The binder covers a surface on a DUF5678 domain-containing protein from Cyanobacteriota where two helices and nearby strands present aromatic and aliphatic side chains, bordered by charged residues and loops. Everything said here about binding, both structures and outcomes, comes from computational prediction and not from measurement.

Target sequence: MTHITSKKMVRRGRIFPELTISPEELAKREAEDEIFYQRCLAIFERVRPQYIESHYGWYIAIEPDSGEYLIDQDRMQSHKRMLEKYPQARHFVFCLNETGTTGTI

Starting design, a 76-residue minibinder: MTLEEELKLLFKLAPSSIEKQRAEELNYIKEKYGLKEKEIKDIKYFMYDYPNGYYSKDDKDEYLKNVVEAYDKKNQ

This is the structural model for those sequences.
Amino acid sequence: MTHITSKKMVRRGRIFPELTISPEELAKREAEDEIFYQRCLAIFERVRPQYIESHYGWYIAIEPDSGEYLIDQDRMQSHKRMLEKYPQARHFVFCLNETGTTGTI
Amino acid sequence: MTLEEELKLLFKLAPSSIEKQRAEELNYIKEKYGLKEKEIKDIKYFMYDYPNGYYSKDDKDEYLKNVVEAYDKKNQ
């Protein structure tokens, strides 16, 4: 029965929304995402100078409709706190550094 | 937070996040826990499918437990 169970559990023919949408709809979603990202980025660039020296490498979660933000040393904790405070709003998390991102980039 | 807690949060966060946010968080968790491509592929699958998808909530919770247990055994 393991063989049959494995075939039932295997994801074949599953359709992801991004894989099935038209190129035009995908481009529209990407444009909308870019607008949202640029709103968050504008706030980040405005507040980064205030925190980058004292909180270098920390994380800032930004909600662009209210302009509110949270700073936390732990990246996922910043998400958790923002979701708890603004459960109906979208946010974006930057690293408080020169690029806003982490890792080797 | 633990790997299990961060994955639960990622799955809660993902539906309302833009793709750039989802990619950043997935990469962050991958690097933090040293996850392999198989585990990343499974995590991506749950990120996009959970709300209306192929898996039930119980299936997701069991799969998360198995990923965490596999990680703990490998001592990544």

The binder's first two helices lie against the target helix carrying R75, M76, H79, K80 and L83. Binder I18 and K20 reach an aromatic patch around target Y37 and F92, while the binder's third helix approaches a loop near the target's N-terminus. Each trial mutates the running best binder and is compared with it.

## Trial 1: L9W/Y55D

L9W/Y55D ranks worse than the starting design. In the first helix, tryptophan keeps leucine's contacts with target M76 and K80 and adds L83, but the binder moves, and its E6 and Y28 lose target M76. The ring may be too bulky, although the loop mutation Y55D, which only grazes the target, could contribute.

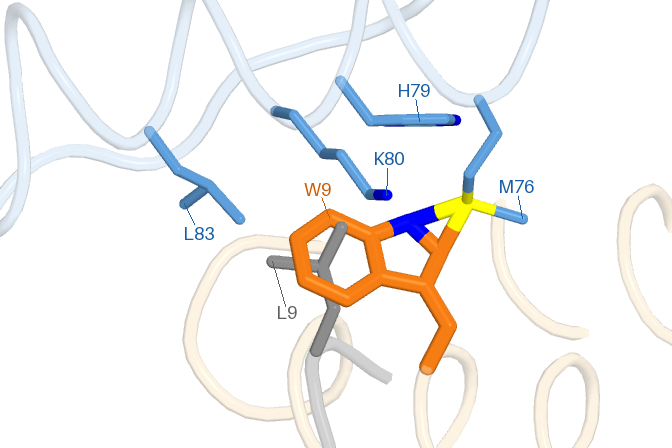
L9W beside target M76, H79, K80 and L83, with the old side chain gray, the new one orange and target residues blue. Each close-up shows one of several predicted models, with close polar atoms joined by dashes; the text follows the consensus of the predictions, so the two can differ.

## Trial 2: L9R/E24K

With L9R/E24K, the design ranks far worse. Binder L9 rests on target M76 and K80, and E24 in the second helix on target T101, but the mutant cannot be placed reliably. Adding positive charge near target K80 and R75 is a plausible cause.

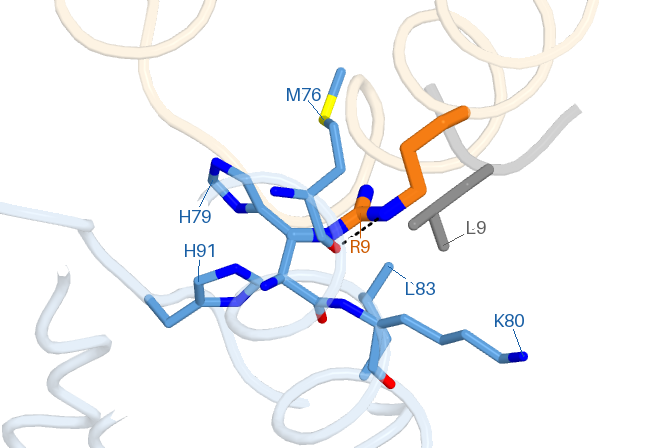
L9R with target M76, H79, K80 and L83.

## Trial 3: I18W/F46V

The I18W/F46V design ranks worse. From its loop, binder I18 nestles among target D33, F36, Y37 and F92, whereas tryptophan retains only F92 as the binder resettles. Position 46 in the third helix makes no lasting contact in either form, so an oversized residue at 18 is the likelier explanation.

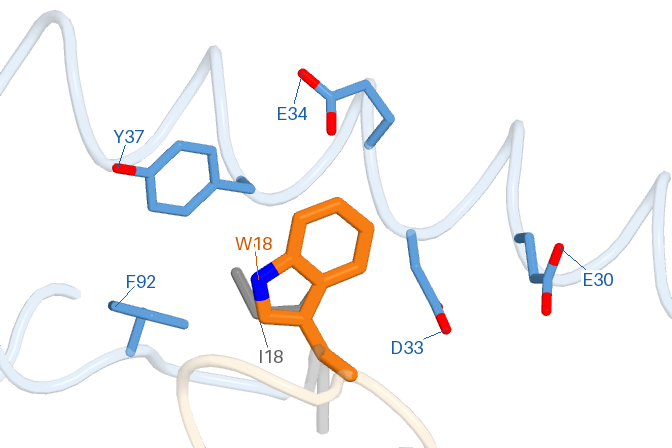
I18W near target D33, Y37 and F92, with the old binder superimposed on the new pose.

## Trial 4: Q21Y/G53N

Q21Y/G53N also ranks worse. Binder Q21, in the second helix, lies against target H79 and F92 and hydrogen-bonds to the V93 backbone. Tyrosine keeps only F92, and binder I18 slips off target F36, suggesting that the ring fits poorly. Loop position 53 has no stable contact before or after.

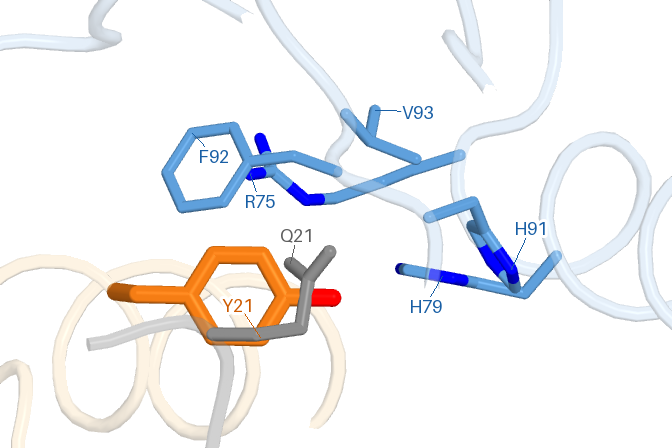
Q21Y with target H79, H91, F92 and V93.

## Trial 5: Y28Q/K32L

Introducing Y28Q/K32L into the second helix gives a design that ranks far worse. Glutamine stays against target R75 and hydrogen-bonds to T102, but gives up tyrosine's contact with M76. Leucine loses lysine's light touch on target D74. The new hydrogen bond apparently cannot compensate for these losses.

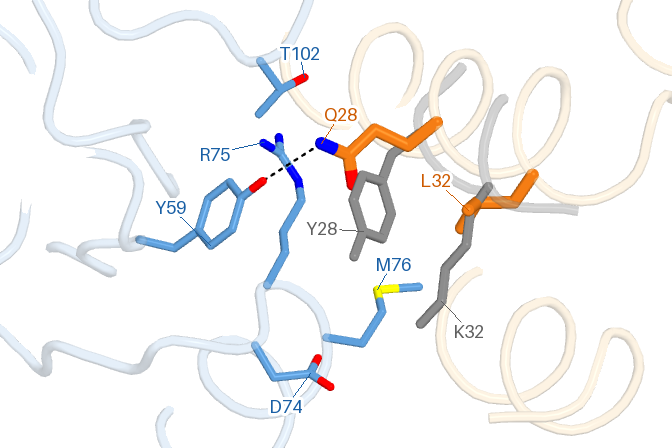
Y28Q/K32L with target D74, R75, M76 and T102.

## Trial 6: M1I/L10H

M1I/L10H ranks far worse. The binder's terminal methionine lies on target M76 and Q77, and its L10 in the first helix brushes M76. Neither replacement holds a contact, and binder Y28 leaves M76 too. Uncovering this hydrophobic target residue probably explains part of the decline.

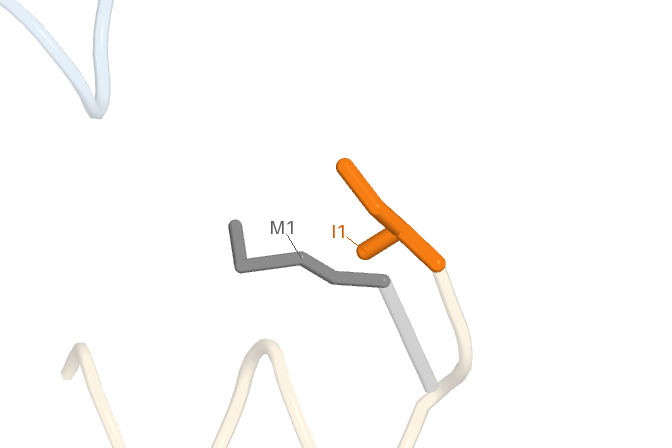
M1I, with the old binder superimposed on the new pose and no target residue near enough to draw.

## Trial 7: S16L/E24Q

The pair S16L/E24Q ranks better and becomes the running best. Where glutamate rested on target T101, glutamine hydrogen-bonds to R75 and the backbone of I105, and both it and binder N27 lean on target I105. The loop leucine skims target L83, P87, Q88 and R90, whereas serine brushed only R90. Glutamine makes the clearer contacts, but either mutation could supply the gain.

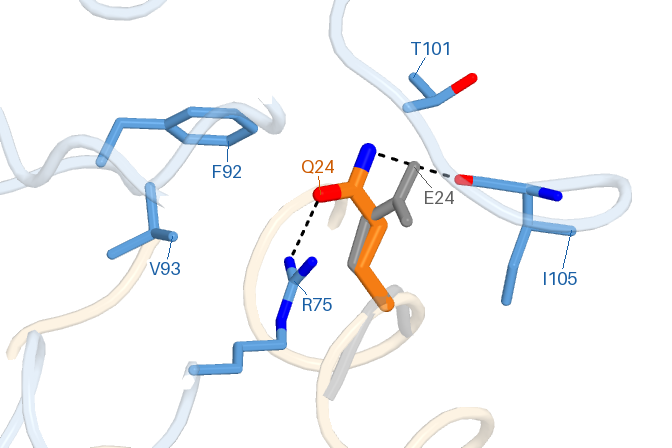
E24Q with target R75, T101 and I105.

## Trial 8: E25A/D42K

Adding E25A/D42K yields a design that ranks better, and both mutations are carried forward. Alanine in the second helix surrenders a salt bridge to target R75 and a hydrogen bond to H79, while D42K in the third helix removes a salt bridge to target R11.

The binder repositions, its Q24 leaving target I105 as its M1 reaches target K80 and its Q21 hydrogen-bonds to the backbone of target H91. Salt bridges carry a cost in shedding water, and a smaller residue at 25 may allow a fit worth more than they were.

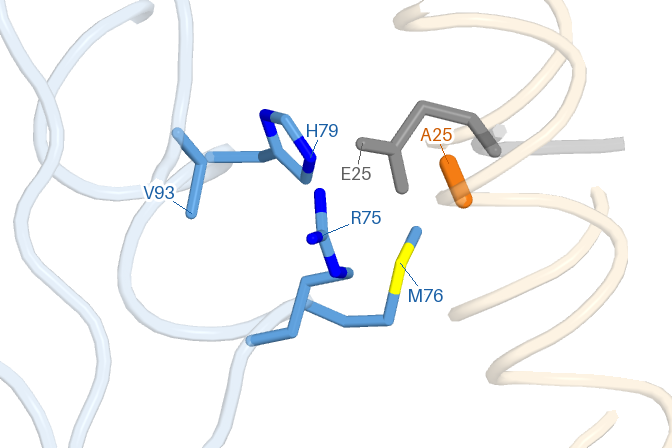
E25A with target R75, M76 and H79.

## Trial 9: Q24E/A25E

Q24E/A25E, which restores both original glutamates, ranks worse. Each forms a salt bridge with target R75, yet binder M1 loses target K80 and binder Q21 loses target H91. Because binder L16 and K42 remain, at least one of Q24 and A25 matters in its own right, perhaps by setting how the helix sits.

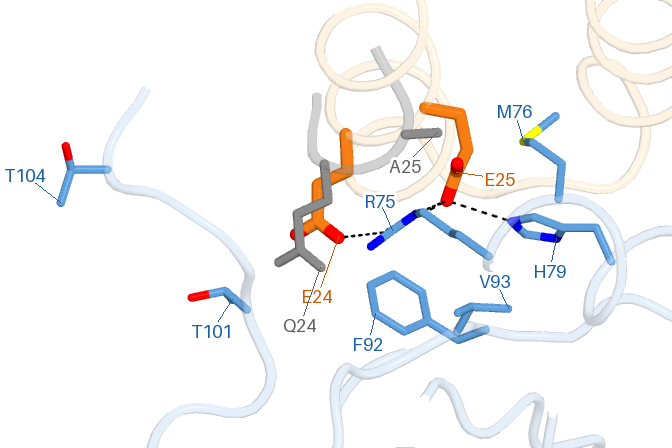
Q24E/A25E with target R75, M76, H79 and T101.

## Trial 10: Y28K/D49E

After Y28K/D49E, the design ranks far worse. In the running best, binder Y28 fits against target Y59, D74, R75 and M76, hydrogen-bonding to D74 and the R75 backbone. Lysine manages only contact with R75 and a hydrogen bond to Y59. Loop position 49 is marginal in both forms, which points to the missing aromatic ring.

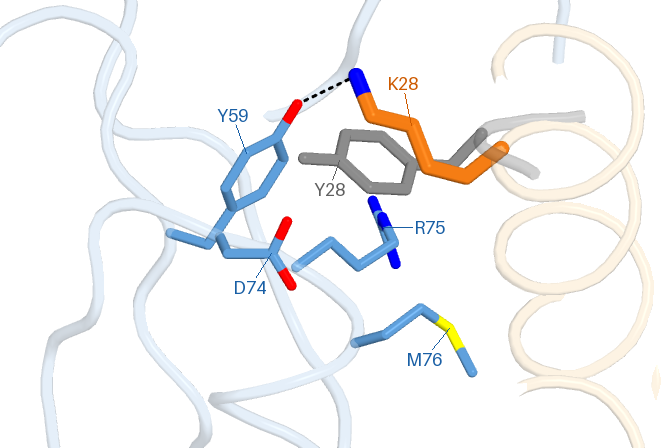
Y28K with target Y59, D74, R75 and M76.

## Trial 11: L16K/Q21S

L16K/Q21S ranks about the same and is not kept. Serine retains target F92 but loses H79 and the hydrogen bonds to the H91 and V93 backbones, while lysine gains one to the backbone of target P87. Either the changes offset each other or the glutamine's bonds are dispensable.

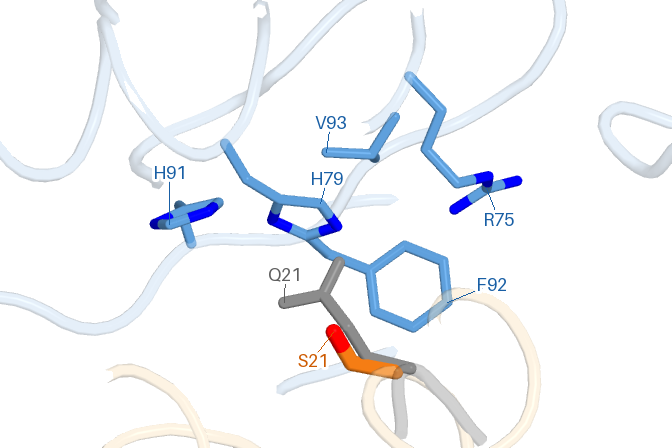
Q21S with target H79, H91, F92 and V93.

## Trial 12: M1Q/L13I

The M1Q/L13I variant ranks worse. Glutamine merely grazes target Q77, where methionine covered M76, Q77 and K80. Isoleucine in the first helix keeps target H79 but misses L83. Both mutations reduce nonpolar contact, so either could be responsible.

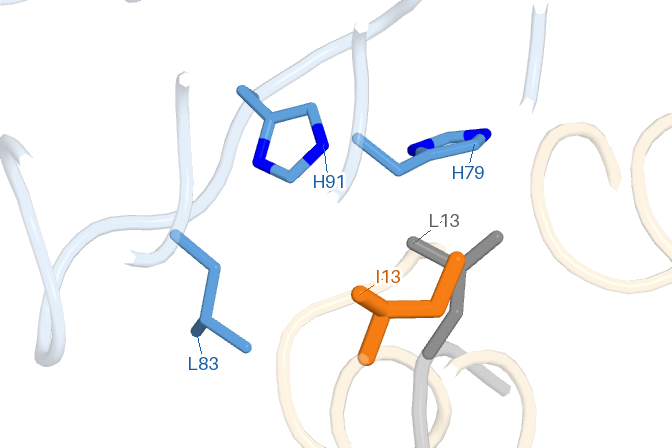
L13I with target H79, L83 and H91.

## Trial 13: L13K/A25I

L13K/A25I ranks far worse, leaving no dependable model of the complex. Lysine puts a charge where leucine met target H79 and L83, and isoleucine adds branched bulk where alanine lightly touched target R75, M76 and H79. Either might disrupt the fit.

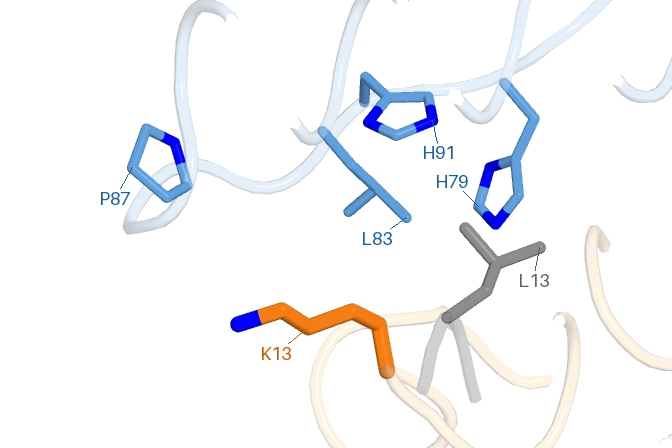
L13K with target H79, L83, P87 and H91.

## Trial 14: K20M/S56H

With K20M/S56H, the binder ranks worse. Methionine in the second helix lies against target Y37 and F92 just as lysine does. Loop position 56 loses a faint contact with target R12, and binder Q21 no longer rests against target H91. These small differences do not clearly explain the result.

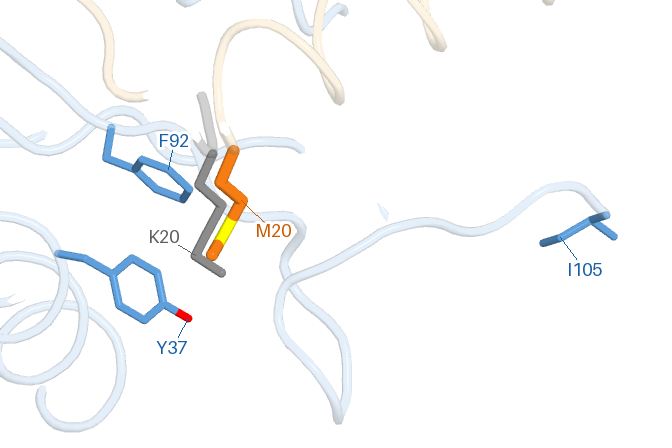
K20M with target Y37, F92 and I105.

## Trial 15: K20L/Q24T

K20L/Q24T ranks roughly level with the running best, which stays unchanged. Leucine preserves the contacts with target Y37 and F92, suggesting that lysine serves mainly through its hydrocarbon chain. Threonine loses the hydrogen bond to target R75, while binder L16 settles onto target Q88.

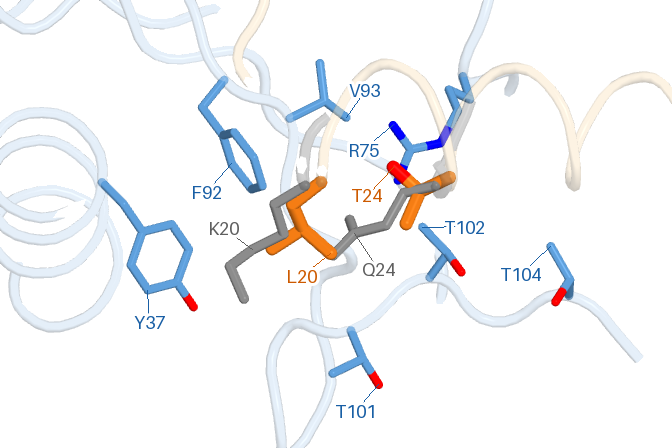
K20L/Q24T with target Y37, R75 and F92.

## Trial 16: E6F/I18M

The E6F/I18M design ranks far worse. Phenylalanine in the first helix removes a negative charge near target D74 and keeps M76, but methionine at 18 loses target F36, and binder M1 leaves target Q77 and K80. Any relief of repulsion seems outweighed by poorer fit, though the mutations' effects cannot be separated.

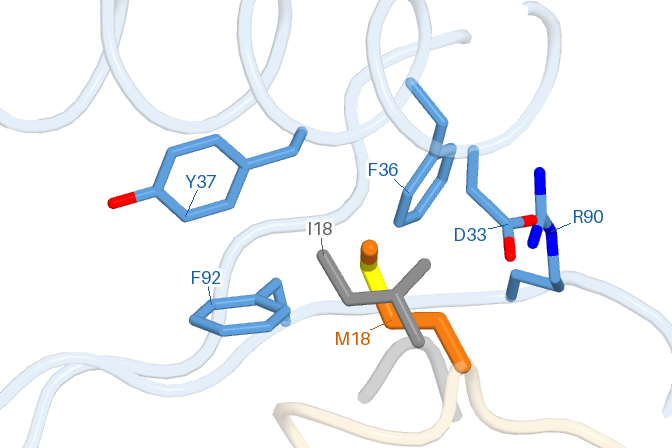
I18M with target D33, F36, Y37 and F92.

## The final design

The overall best is the design from trial 8. It carries S16L/E24Q/E25A/D42K, ranks far better than the start and has a confidently predicted interface.

Final sequence: MTLEEELKLLFKLAPLSIEKQRAQALNYIKEKYGLKEKEIKKIKYFMYDYPNGYYSKDDKDEYLKNVVEAYDKKNQ

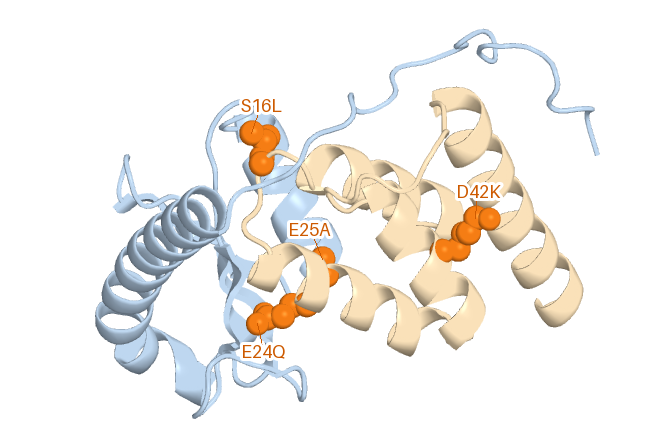
The final complex, with the target pale blue, the binder pale orange and side chains that differ from the start as orange spheres.

The predictions favor a binder that covers target M76, H79, K80 and L83 with well-fitted nonpolar side chains, here M1, L9, L13 and I29. They also favor isoleucine at binder position 18, against target F36, Y37 and F92, and tyrosine at 28, combining a broad ring contact with hydrogen bonds around target D74 and R75. Nearby, binder K32 forms a salt bridge with target D74.

Along the binder's second helix, the favored pattern is a side chain with hydrocarbon length at 20, glutamine or possibly serine at 21, a neutral polar residue at 24 and alanine at 25. Since mutations come in pairs, these individual preferences remain inferences. The predictions argue against large rings at 9, 18 and 21, positive charge at 9, 13 and 28, and glutamates together at 24 and 25, even though these form salt bridges with the target.